Q: A phenylalanine sits on a helix of the target, a plasmid maintenance system antidote protein from Selenomonas, and a nanobody is modelled against that patch. Numbering runs sequentially along each chain, with no antibody scheme.

The target, possibly one domain of the protein: MVRSKNTIATPPGATIREQLEDRGMTQKNFALRMNLSEKHVSQLINGDVRLTPEIAERLEMVLGIPASFWNNLEAIYQEKLAKVKD

The starting nanobody: QVQLVESGGGLVQAGGSLRLSCAASERTDDIETMGWFRQAPGKEREFVAAITWIIGYTDYADSVKGRFTISRDNNKNTISLQMNSLKPEDTAVYYCAASLRLSVKLRESRVDHWGQGTQVTVSS

What holds the two together?

A: The nanobody's CDR2 and CDR3 loops meet around that residue, the target's Phe69, while CDR3 arginines pair with the target's acidic Glu18 and Asp22. All structures and outcomes here come from computation, and none from laboratory measurement. Each variant is compared with the reference, the best design up to that point.

Q: What happens when the nanobody's Ile55, in CDR2, goes to Thr?

A: The predicted effect is negative. Ile55 lies against the target's Phe69, Asn72, Leu73 and Ile76, and with threonine the complex cannot be modelled with confidence. A smaller, polar side chain probably covers this mostly hydrophobic surface poorly.

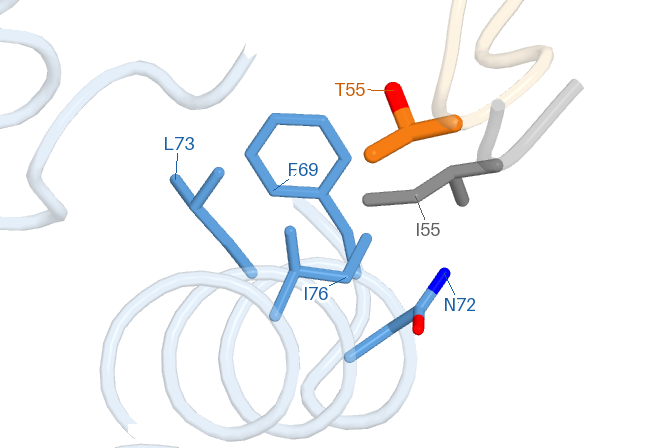
Ile55 to Thr beside Phe69, Asn72, Leu73 and Ile76, with the old side chain gray, the new one orange and target residues blue. Here and below, any dashes link polar atoms that lie close in one sampled model; a bond that most other predictions lack is treated as absent in the text.

Q: How about Leu100 to Asp together with Leu102 to Val, both in CDR3?

A: That is a large predicted gain, and this variant becomes the reference. Leu102 packs against the target's Phe69; valine keeps that contact, adds Leu73 and hydrogen bonds through its backbone to Thr15. The nanobody's Arg110 also gains a salt bridge to the target's Glu21. Position 100 has no stable contact either way. The shorter valine may let the loop settle closer, but the credit belongs to the pair.

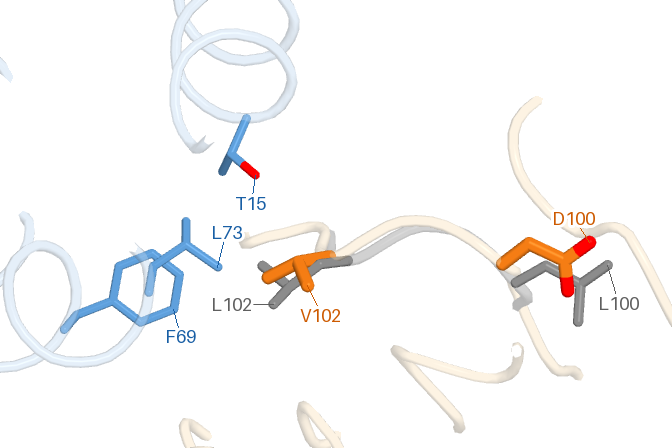
Leu102 to Val and Leu100 to Asp, with the target's Thr15, Phe69 and Leu73.

Q: And the new Val102 to Thr?

A: The prediction is essentially unchanged, so valine stays. Threonine keeps the backbone bond to the target's Thr15 and the packing on Phe69 and Leu73. Both side chains are small and branched at the beta carbon, suggesting that shape matters more here than a purely hydrophobic surface.

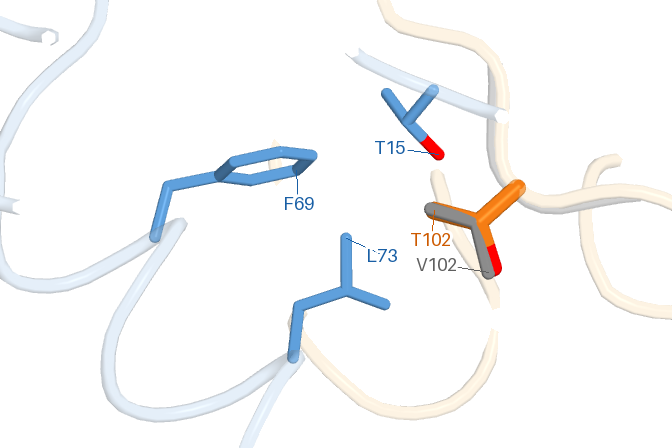
Val102 to Thr, with the target's Thr15, Phe69 and Leu73.

Q: What does Val104 to Pro do in CDR3?

A: It gives a better predicted binder, which takes over as the reference. Proline retains valine's packing on the target's Ile65 and Phe69 and adds Thr15, while the nanobody's Lys105 comes to rest on Ile65. The nanobody's Arg107 trades its salt bridge with the target's Asp22 for a hydrogen bond to that residue's backbone. Salt bridges from the nanobody's Glu32 and Arg110 to the target's Lys80 and Glu18, respectively, disappear. Proline restricts the backbone, and may hold the loop in a shape that fits well enough to offset those losses.

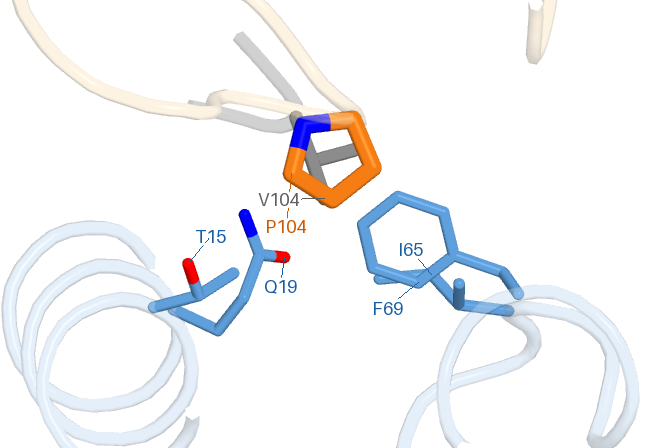
Val104 to Pro, with the target's Thr15, Gln19, Ile65 and Phe69.

Q: Next door, what about Ser103 to Thr?

A: This is a predicted loss. Serine hydrogen bonds to the target's Glu18, whereas threonine only grazes Glu18 and nearby residues. The extra methyl may prevent the hydroxyl from lining up. The nanobody's Arg107 and Arg110 recover their earlier salt bridges, but that does not rescue the variant.

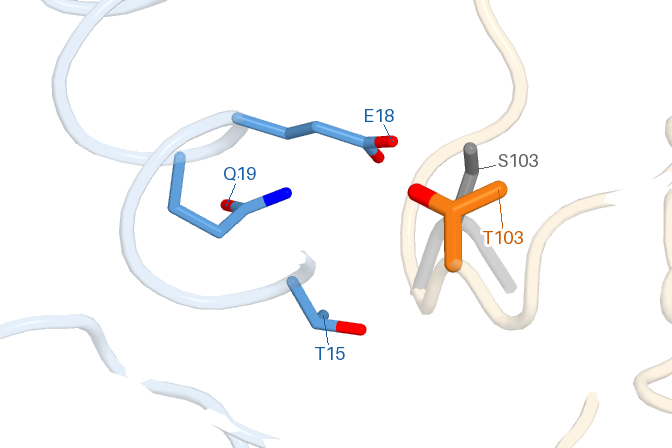
Ser103 to Thr, with the target's Thr15, Glu18 and Gln19.

Q: In CDR2, how does Tyr57 to Asn fare?

A: It makes a poorer predicted binder. Tyrosine spans the target's Pro66 and Phe69; asparagine reaches only Phe69, and the nanobody shifts position. Aromatic rings stack well against proline, and a short amide probably cannot supply that broad face.

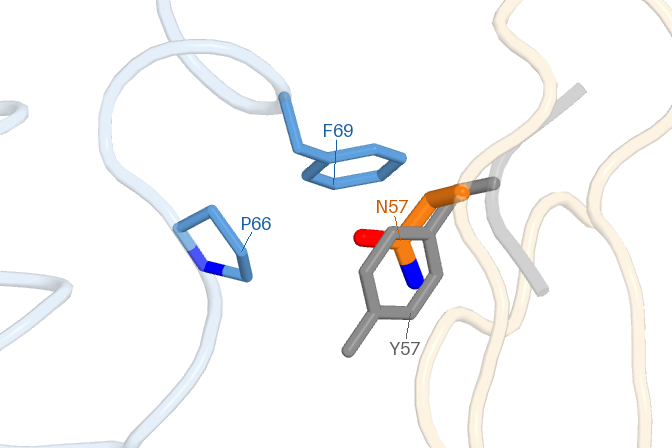
Tyr57 to Asn, with the target's Pro66 and Phe69.

Q: Suppose Trp53 goes to Gln in CDR2, and Pro104 to Met?

A: The predicted effect is strongly negative. Methionine touches the same target residues as proline, and position 53 has no lasting contact before or after. Yet the nanobody moves: its Tyr57 leaves the target's Pro66, its Lys105 leaves Ile65, and its Arg107 loses the bond to Asp22's backbone, while CDR1 picks up contacts. Either replacement could be disturbing loop shape.

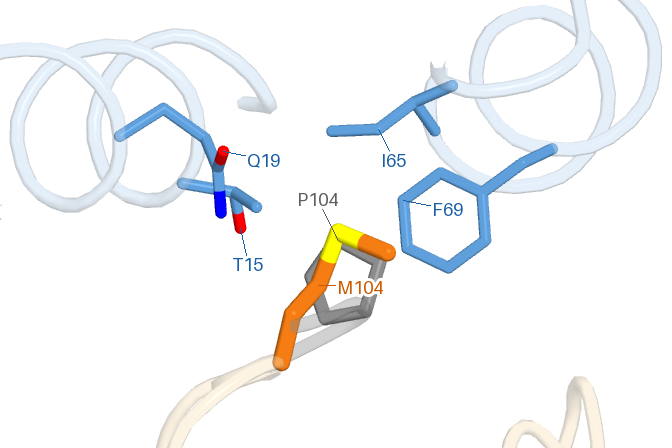
Pro104 to Met, with the target's Thr15, Gln19, Ile65 and Phe69.

Q: What about Asp29 to Leu, in CDR1?

A: The predicted effect is neutral, and the reference stands. Neither side chain engages the target consistently, which may be why exchanging a charge for a hydrophobic group matters so little.

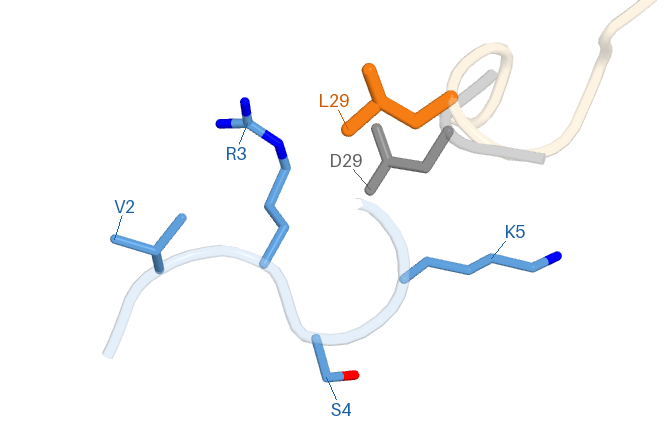
Asp29 to Leu, with the target's Val2, Arg3, Ser4 and Lys5.

Q: And Asp29 to Tyr combined with Ile55 to Trp?

A: Together they bring a predicted loss. Tyr29 gains a backbone hydrogen bond to the target's Arg3, and Trp55 covers the same residues as isoleucine. The nanobody's Asp30 and Arg101 gain salt bridges, but its Ser103 loses the bond to the target's Glu18, and its Lys105 and Arg107 lose contacts too. The bulky tryptophan may unsettle the fit, though its effect cannot be separated from the tyrosine's.

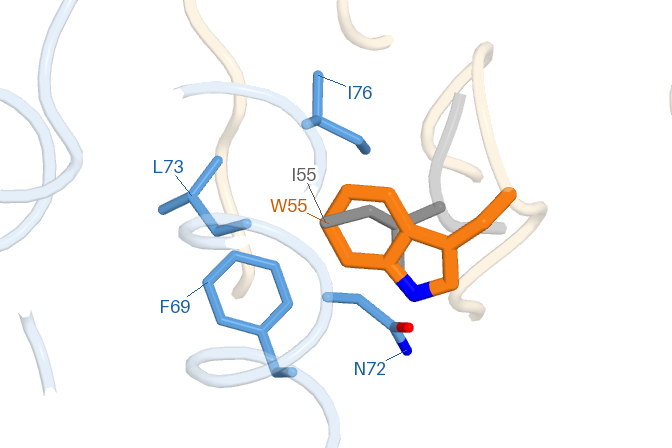
Ile55 to Trp, with the target's Phe69, Asn72, Leu73 and Ile76.

Q: Does Asp29 to Asn change anything?

A: The prediction stays about level. Aspartate has no firm contact and asparagine merely brushes the target's Asn6, so the negative charge looks dispensable.

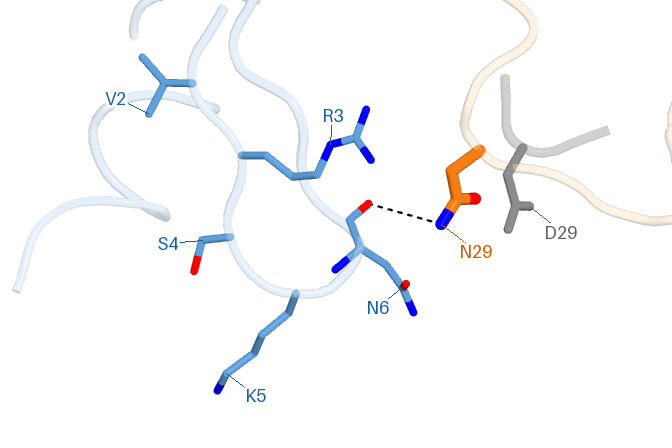
Asp29 to Asn, with the target's Val2 through Asn6.

Q: What of its neighbour, Thr28 to Val?

A: There is no clear predicted gain or loss. Threonine has no regular partner, and valine only skims the target's Met1, probably too lightly to matter.

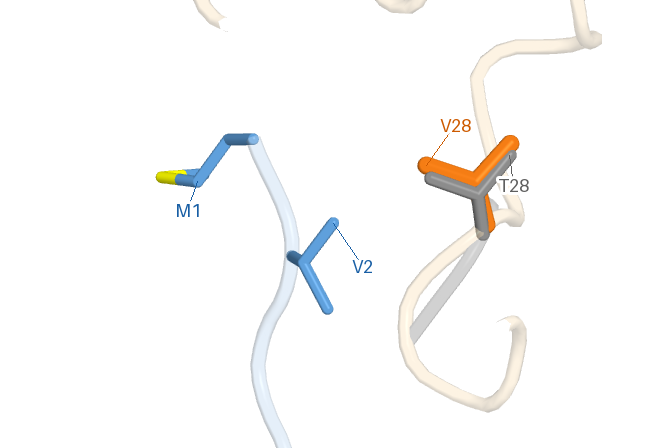
Thr28 to Val, with the target's Met1 and Val2.

Q: And Asp30 to Ser, also in CDR1?

A: It is an equivalent predicted binder, so aspartate remains. Neither residue holds a contact with the target, and removing this charge has no evident cost.

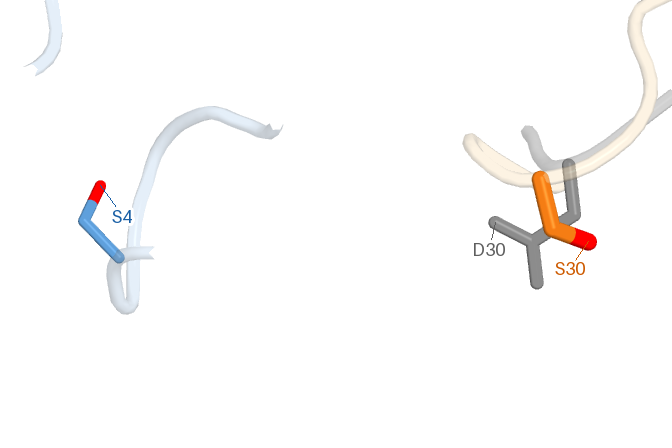
Asp30 to Ser, with the target's Ser4.

Q: How does Trp53 to Phe fare alongside Arg110 to Met in CDR3?

A: The pair gives a large predicted loss. Arg110 lies along the target's Glu18 and forms salt bridges with Glu21 and Asp22. Methionine keeps the packing but cannot pair with the acids, and the nanobody shifts. Losing the charge is a plausible cause. However, although neither residue at 53 contacts the target steadily, the tryptophan could be supporting the loops.

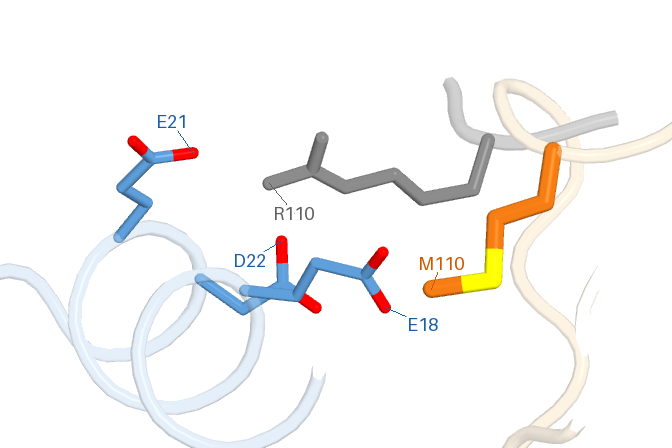
Arg110 to Met, with the target's Glu18, Glu21 and Asp22.

Q: What comes of Glu32 to Leu in CDR1 with Pro104 to Ala?

A: The result is a much poorer predicted binder. Alanine keeps the target's Ile65 and Phe69 but loses Thr15, the nanobody's Lys105 comes off Ile65, and the binding position changes. Position 32 goes from glancing contact with the target's Lys80 to glancing contact with Thr10. This fits a shaping role for proline, although the leucine may contribute.

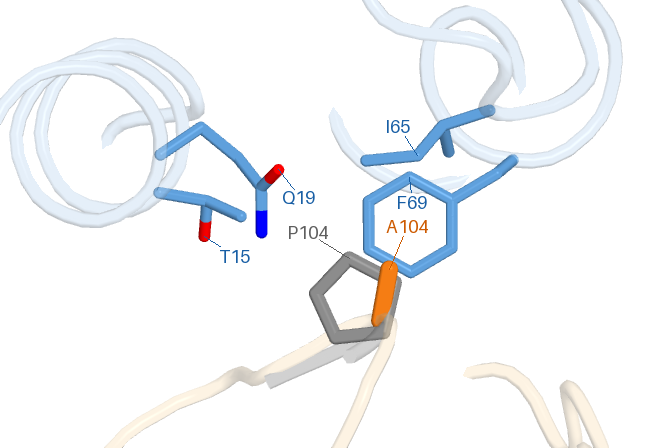
Pro104 to Ala, with the target's Thr15, Gln19, Ile65 and Phe69.

Q: And Ile54 to Tyr in CDR2 with Ser103 to Tyr?

A: The predicted effect is negative. Ile54 packs against the target's Ile76, which tyrosine hardly reaches. Tyr103 still hydrogen bonds to the target's Glu18 and also packs on it, but the nanobody is displaced and its Lys105 loses the target's Ile65. Keeping the bond is apparently not enough, and either ring may be too large.

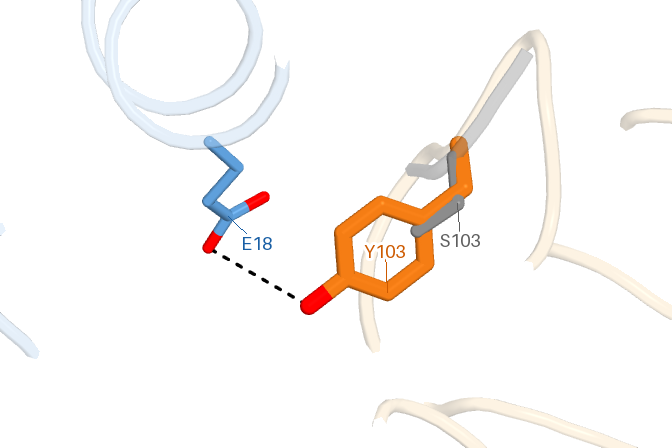
Ser103 to Tyr, with the target's Glu18.

Q: What does Thr28 to Ser do?

A: It leaves the prediction much as it is, and threonine stays. Neither side chain has a steady target partner, consistent with a tolerant position outside the main interface.

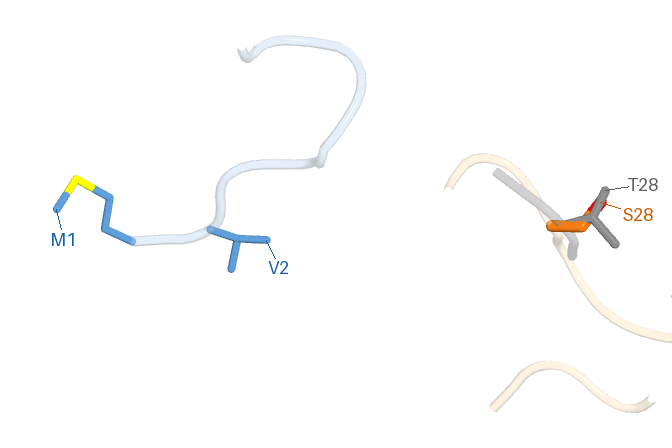
Thr28 to Ser, with the target's Met1 and Val2.

Q: Which design comes out best overall?

A: The one carrying Leu100 to Asp, Leu102 to Val and Pro in place of Val104. It is a far better predicted binder than the start, with a confidently modelled interface.

Its sequence: QVQLVESGGGLVQAGGSLRLSCAASERTDDIETMGWFRQAPGKEREFVAAITWIIGYTDYADSVKGRFTISRDNNKNTISLQMNSLKPEDTAVYYCAASDRVSPKLRESRVDHWGQGTQVTVSS

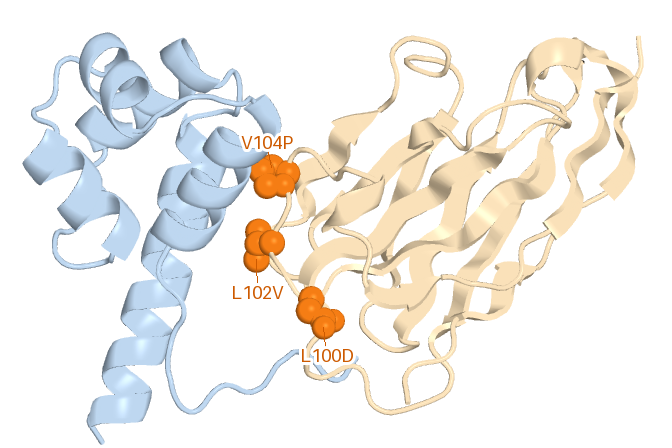
The whole final complex, with the target pale blue, the nanobody pale orange and side chains that differ from the start as orange spheres.

Q: So what does this target want from a binder?

A: The predictions favor close-fitting hydrophobic cover around the target's Phe69. From CDR2, that means Ile54 and Ile55 against the helix bearing the target's Ile76, and an aromatic ring at 57 over its Pro66. From CDR3, it means a small branched residue at 102, valine or threonine, with its backbone bonded to the target's Thr15, and proline at 104 beside the target's Ile65. Asp100 accompanies the large predicted gain, but its own role is unresolved.

On the acidic side, they favor serine at 103 for the target's Glu18 and arginine at 110 for Glu21 and Asp22, though the evidence for that arginine comes from a paired replacement.

They disfavor small polar residues at 55 and 57, and threonine at 103. Paired replacements also suggest caution with bulky rings at 54, 55 and 103, and with giving up Trp53 or Pro104. Single replacements at the nanobody's positions 28 to 30 make little predicted difference, and extra salt bridges do not reliably make up for a disturbed fit around the target's Phe69 and Glu18.